Designing a minibinder against a DUF7768 domain-containing protein

The site on this DUF7768 domain-containing protein posed a problem of mixed chemistry. Its strands and helices placed hydrophobic side chains among acidic and basic ones, so a partner had to cover greasy surface without stranding charged groups away from water.

The target sequence: MTKVFIASRIGAKTKKQFEKNLNRMKAFARFALLQGYEPEATGIYYCQFMNDFDQKEREWGIERGQERLKECKEIWVLEDGMAFSEGVTRDRKIARENDLLERVWNVDTVENYLKGNDPYGYELWLKSK

The starting minibinder, 63 residues long: MSDAEVRAAVEAALRRLEARPGSDEVSAIAPSPRSDPDRIRRALRRELRRRGYPSDIRIVIRS

Predicted structure:
Amino acid sequence: MTKVFIASRIGAKTKKQFEKNLNRMKAFARFALLQGYEPEATGIYYCQFMNDFDQKEREWGIERGQERLKECKEIWVLEDGMAFSEGVTRDRKIARENDLLERVWNVDTVENYLKGNDPYGYELWLKSK
Amino acid sequence: MSDAEVRAAVEAALRRLEARPGSDEVSAIAPSPRSDPDRIRRALRRELRRRGYPSDIRIVIRS
């Protein structure tokens, strides 16, 4: 399966928004699996054992995530009509420098697919709003 | 995905790019989630090079 980096915001000022961001990335990673891709969701992974609210640990997780990004064939981002976050913008730059194929998915496309095909993923998606 | 579909996606992307001079990004629309995005990217990259665009222009496949 082609490995794709899931570029979705994780960091937040509040725990509530952090959990929403995590649910969004989980749902997007499930969408990638359903399309037949192997998702590399480093934000989900590193936050299991690194404290993203500690600046040094956040930077540590970001550095590790950037190394895993370079091993991917594609970068996947969500588009909702708003500007990309600073972290997603950084990931896109590294992906371009490493010749990853960039795919931009409209949030409505992903939501409608999950609603029709993945009840659990759709639940995560709704919790991310 | 037929060669004609790839050419159409590439031509549409170039029309949009040329309508917005100075852009650092060119977008191509994949007609379905199961389209071969790398075929579109390779064809678009080749055409951009032929037309003299910078090698650092960002190619994006949208769905």

All structures and changes in binding described here were computed, and none was checked by experiment. Each candidate was made from the best design so far, called the template, and substitutions always refer to the binder.

Candidate 1. I59W enlarged a residue in the binder's second strand that only grazed target Glu102. It scored below the template and was dropped. No reliable bound structure emerged, so the cause was unclear, though tryptophan may have been too bulky.

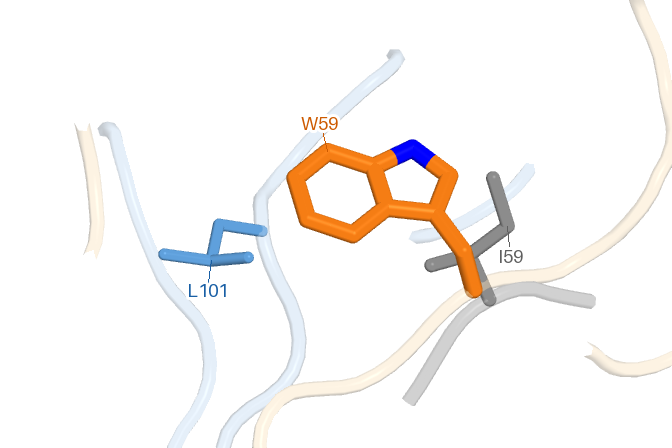
I59W near target Leu101, with the old side chain in gray, the new one in orange and the target in blue. In every panel, a dashed line is a polar contact in that particular model; the text counts only contacts that most of the models share.

Candidate 2. P37E put an acid in the binder's second helix, where proline had rested against target Leu101 and Arg103. The predicted loss was large, and the binder could not be placed with confidence. Proline's compact ring probably supplied a fit that glutamate could not match, even with an arginine nearby.

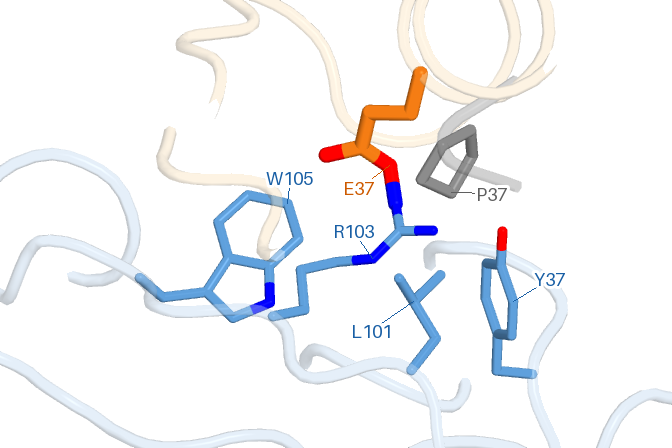
P37E with target Tyr37, Leu101, Arg103 and Trp105.

Candidate 3. P33I/R58Q changed a loop proline that touched target Trp105 and made a backbone hydrogen bond to Arg103, along with a strand arginine that lay against target Arg96 and near Arg92. The pair came out ahead in the prediction and became the template. Ile33 contacted target Gln35, Trp105, Thr109 and Tyr113, while Gln58 stayed against Arg96. Broader packing and less charge repulsion could each have contributed, apparently outweighing the bonds that binder Arg41 and Arg45 lost to target Asp99.

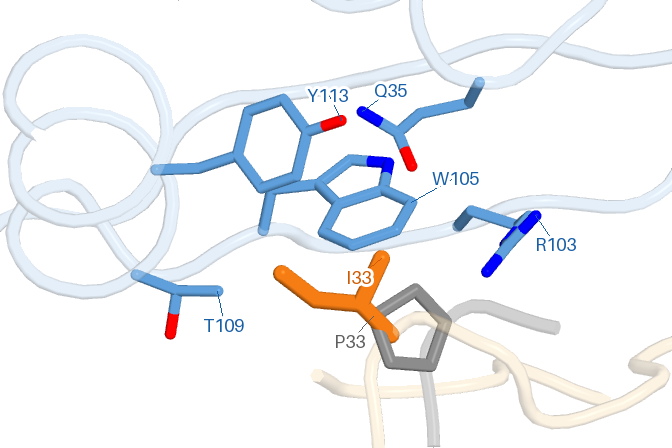
P33I with target Gln35, Arg103, Trp105, Thr109 and Tyr113.

Candidate 4. R41M replaced a helix arginine that leaned on target Leu101. This substitution was expected to hurt, and Arg41 stayed. Methionine hardly reached the leucine, suggesting that arginine's long side chain had been useful for packing.

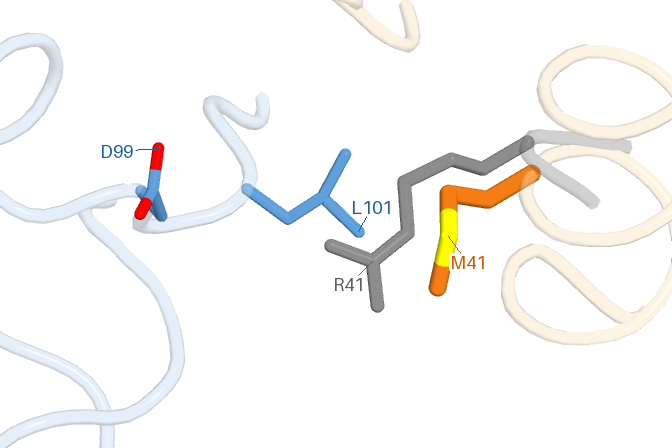
R41M beside target Asp99 and Leu101.

Candidate 5. I33Q put an amide where isoleucine had met target Gln35, Trp105, Thr109 and Tyr113. It came out behind in the prediction, with no dependable placement. The partly aromatic patch likely preferred a hydrocarbon to a polar group that is costly to pull out of water.

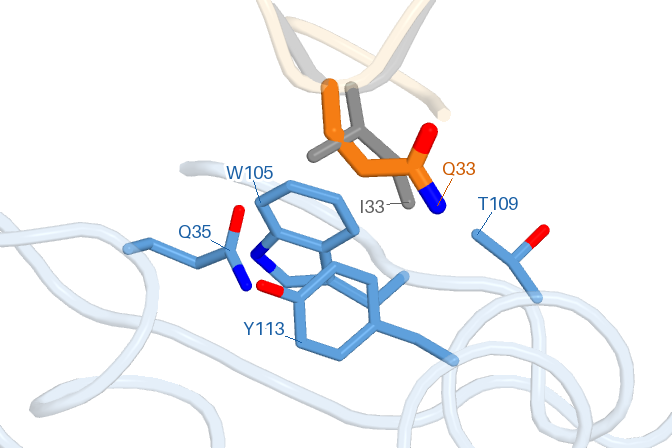
I33Q with target Gln35, Trp105, Thr109 and Tyr113.

Candidate 6. I61Q altered a strand residue whose backbone hydrogen-bonded to the backbones of target Glu102 and Val104. It scored far below the template, and its binding geometry was uncertain. Glutamine can make the same backbone bonds, so isoleucine may have mattered for holding the strand in shape, as hydrophobic, beta-branched residues often do.

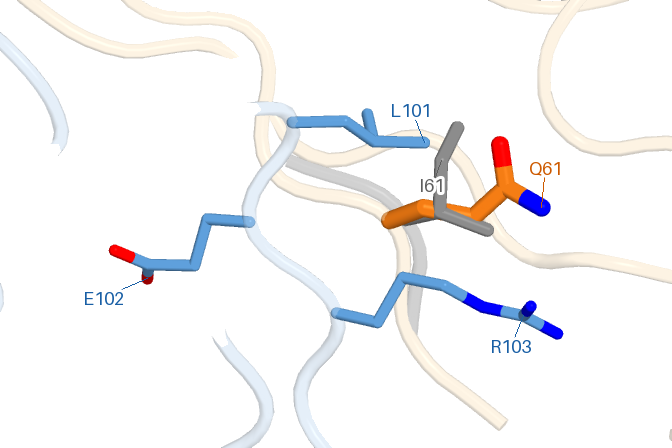
I61Q alongside target Leu101, Glu102 and Arg103.

Candidate 7. R62I exchanged an arginine that formed a salt bridge with target Glu79 and lay against Val104. The result was a predicted loss, without a trustworthy model of the complex. Isoleucine suits strands but cannot pair with an acid, which plausibly explained the cost.

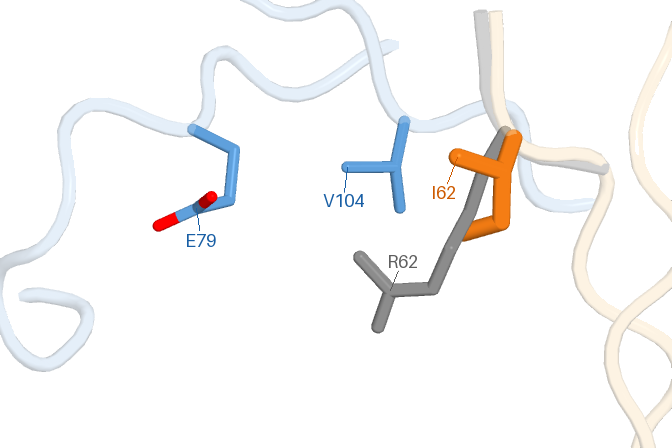
R62I with target Glu79 and Val104.

Candidate 8. I33W/I61R changed both the loop isoleucine on the target's Trp105 patch and the strand isoleucine paired with target Glu102 and Val104. The combination fell far behind in the prediction and yielded no convincing bound arrangement. Arg61 may have shared the difficulty of Gln61, but its effect could not be separated from that of Trp33.

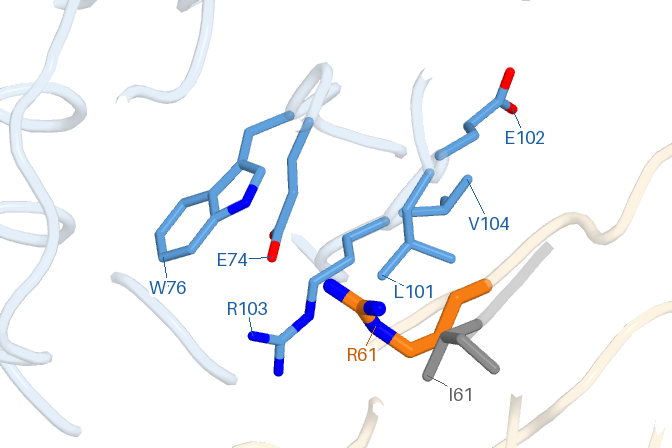
I61R laid onto the template's pose, with target Glu74, Trp76 and Leu101 through Val104.

Candidate 9. V60I added one carbon to a strand residue nestled against target Glu102 and Val104. A predicted gain made this the new template. Ile60 kept the same partners and perhaps filled the space between them more fully, while preserving beta branching.

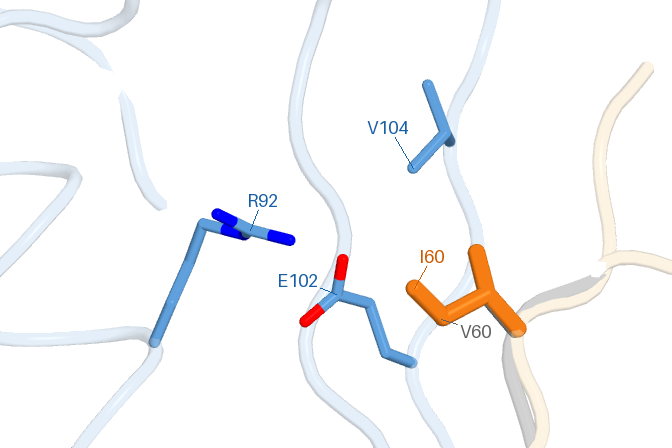
V60I with target Arg92, Glu102 and Val104.

Candidate 10. D56S removed the charge from a loop residue that had a backbone hydrogen bond to target Arg96. It was expected to hurt badly, and the binder's position became uncertain. A backbone contact alone did not explain this; aspartate may have shaped the loop or been drawn to the target's arginines from a distance.

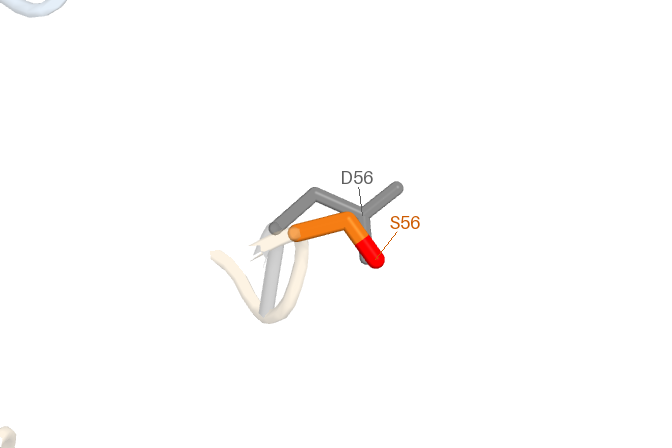
D56S laid onto the template's pose, with no target residue close enough to draw.

Candidate 11. I60S placed a small, polar side chain where isoleucine had covered target Glu102 and Val104. The candidate scored below the template. Serine gained a hydrogen bond to Glu102 but lost touch with Val104. Together with V60I, this suggested that nonpolar bulk was worth more here than an added polar bond.

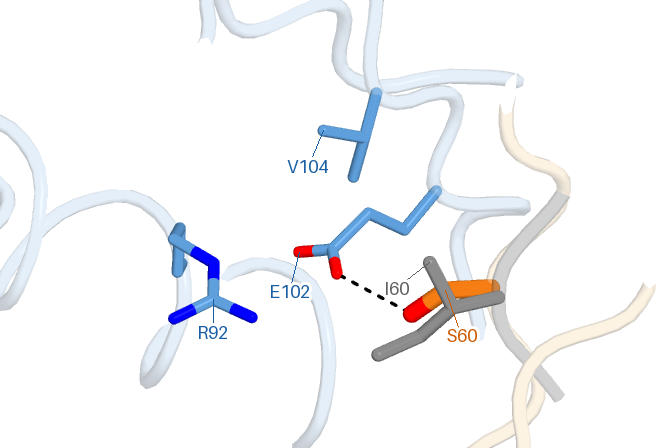
I60S with target Arg92, Glu102 and Val104.

Candidate 12. D24E/S63V changed a loop aspartate that held target Arg96 through a salt bridge and a backbone hydrogen bond, plus the terminal serine, which paired with the backbones of target Val104 and Asn106 and touched Trp105. A large predicted loss followed. Val63 kept serine's contacts, whereas Glu24 had no lasting contact with the target. That cast suspicion on the longer acid, although neither substitution was tried alone.

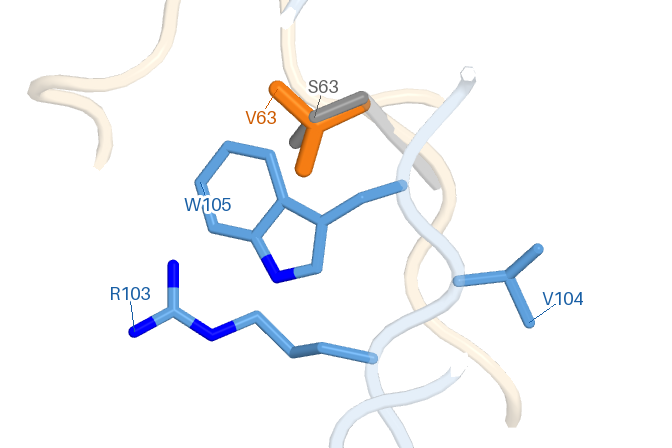
S63V beside target Arg103, Val104 and Trp105.

Candidate 13. Q58H replaced a glutamine that lay against target Arg96 and, in this template, hydrogen-bonded to Glu102. Histidine scored above it and was carried forward. The contacts were unchanged and gave no clear reason, though a flat, mostly neutral ring might sit more snugly against arginine.

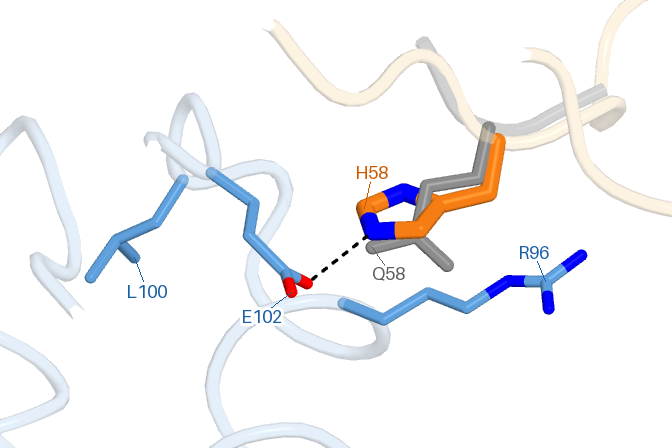
Q58H with target Arg96, Leu100 and Glu102.

Candidate 14. P37A/H58R trimmed the proline touching target Leu101 and Arg103, and restored arginine where histidine had engaged target Arg96 and Glu102. The pair came out far behind in the prediction. Ala37 lost Leu101, while Arg58 lost the Glu102 bond and brought positive charge near target Arg92 and Arg96. Binder Asp24 also lost its backbone bond to Arg96. Either substitution could have been responsible, and new contacts at binder Ile33 and Ser63 apparently did not compensate.

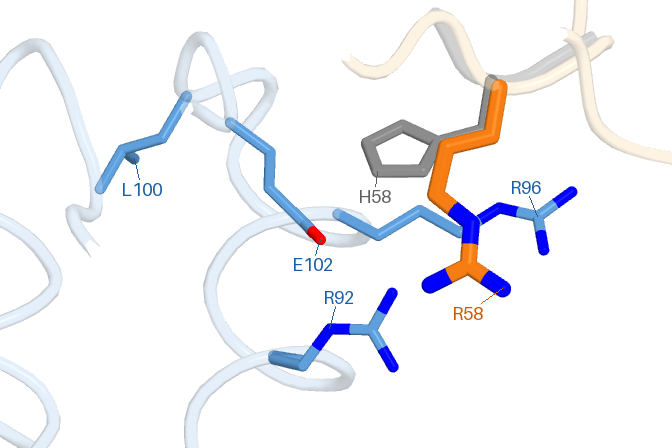
H58R with target Arg92, Arg96, Leu100 and Glu102.

Candidate 15. S35A took the hydroxyl off a loop residue with no consistent target contact. The change was expected to help and joined the template. Alanine only brushed target Arg103, and binder Asp38 no longer sat close to the like charge of target Glu74. The benefit may have been indirect, through a small adjustment of the loop.

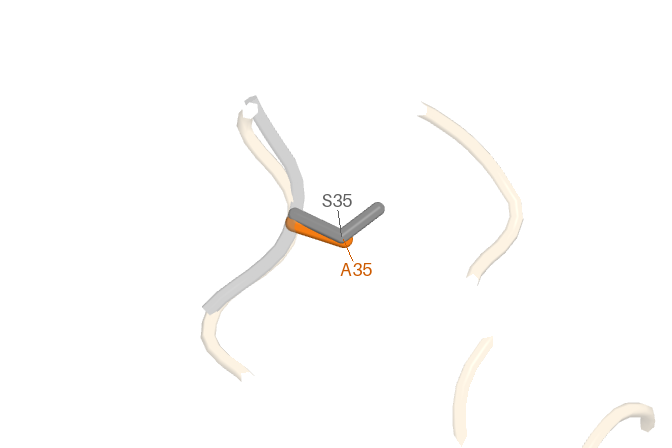
S35A, with no target residue near enough to be shown.

Candidate 16. D38Y put an aromatic ring on the second helix, where aspartate had made only glancing contact with target Leu101. It came out ahead in the prediction and was kept. Tyr38 lay against target Leu101 and Glu74 and hydrogen-bonded to the latter. Tyrosine probably suited this mixed surface by offering a ring to the leucine and a hydroxyl to the acid.

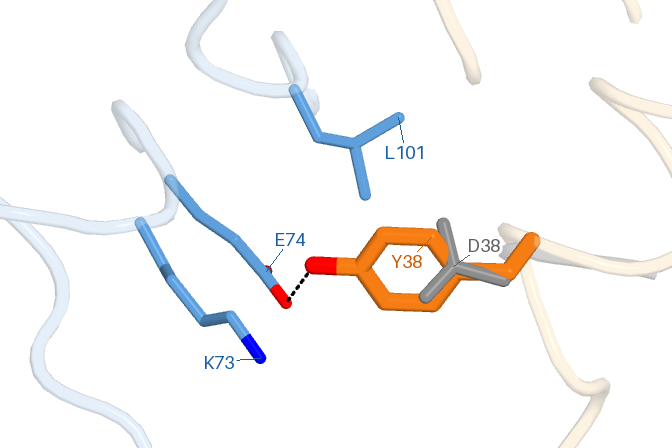
D38Y with target Lys73, Glu74 and Leu101.

Candidate 16, carrying P33I/S35A/D38Y/R58H/V60I relative to the start, was the best design overall. It scored far above the starting minibinder, and its interface was predicted with confidence.

Its sequence: MSDAEVRAAVEAALRRLEARPGSDEVSAIAPSIRADPYRIRRALRRELRRRGYPSDIHIIIRS

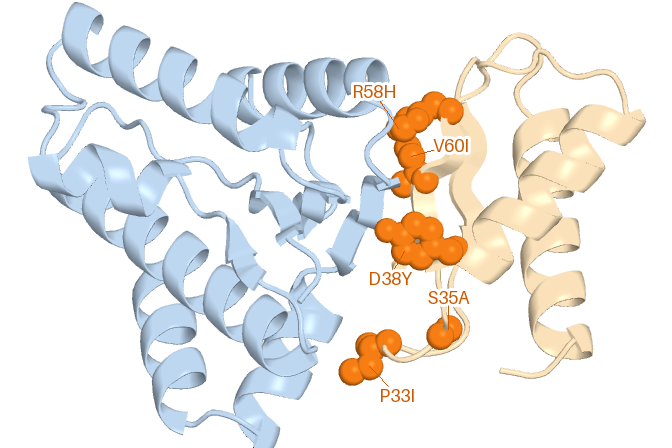
The final complex, with the target in pale blue, the binder in pale orange and side chains that differ from the start as orange spheres.

For this target, the predictions favored a binder strand paired with the target's own, with binder Ile61 and Ser63 bonding to the backbone at Glu102, Val104 and Asn106. Along that strand they preferred isoleucine at 60 and 61, arginine at 62 to meet target Glu79, and histidine at 58 against target Arg96. Nearby, binder Asp24 and Glu25 formed salt bridges with target Arg96 and Arg92, respectively, and aspartate was strongly preferred to serine at binder position 56.

Around the strand, they favored close packing: binder Ile33 on target Trp105 and Tyr113, binder Pro37, Tyr38 and Arg41 around target Leu101, and a small alanine in the loop at 35. They argued against polar replacements at binder positions 33, 60 and 61, glutamate at 37, methionine at 41 and tryptophan at 59. Positive charge at 58 and a longer acid at 24 also looked worth avoiding, although that evidence came only from paired substitutions.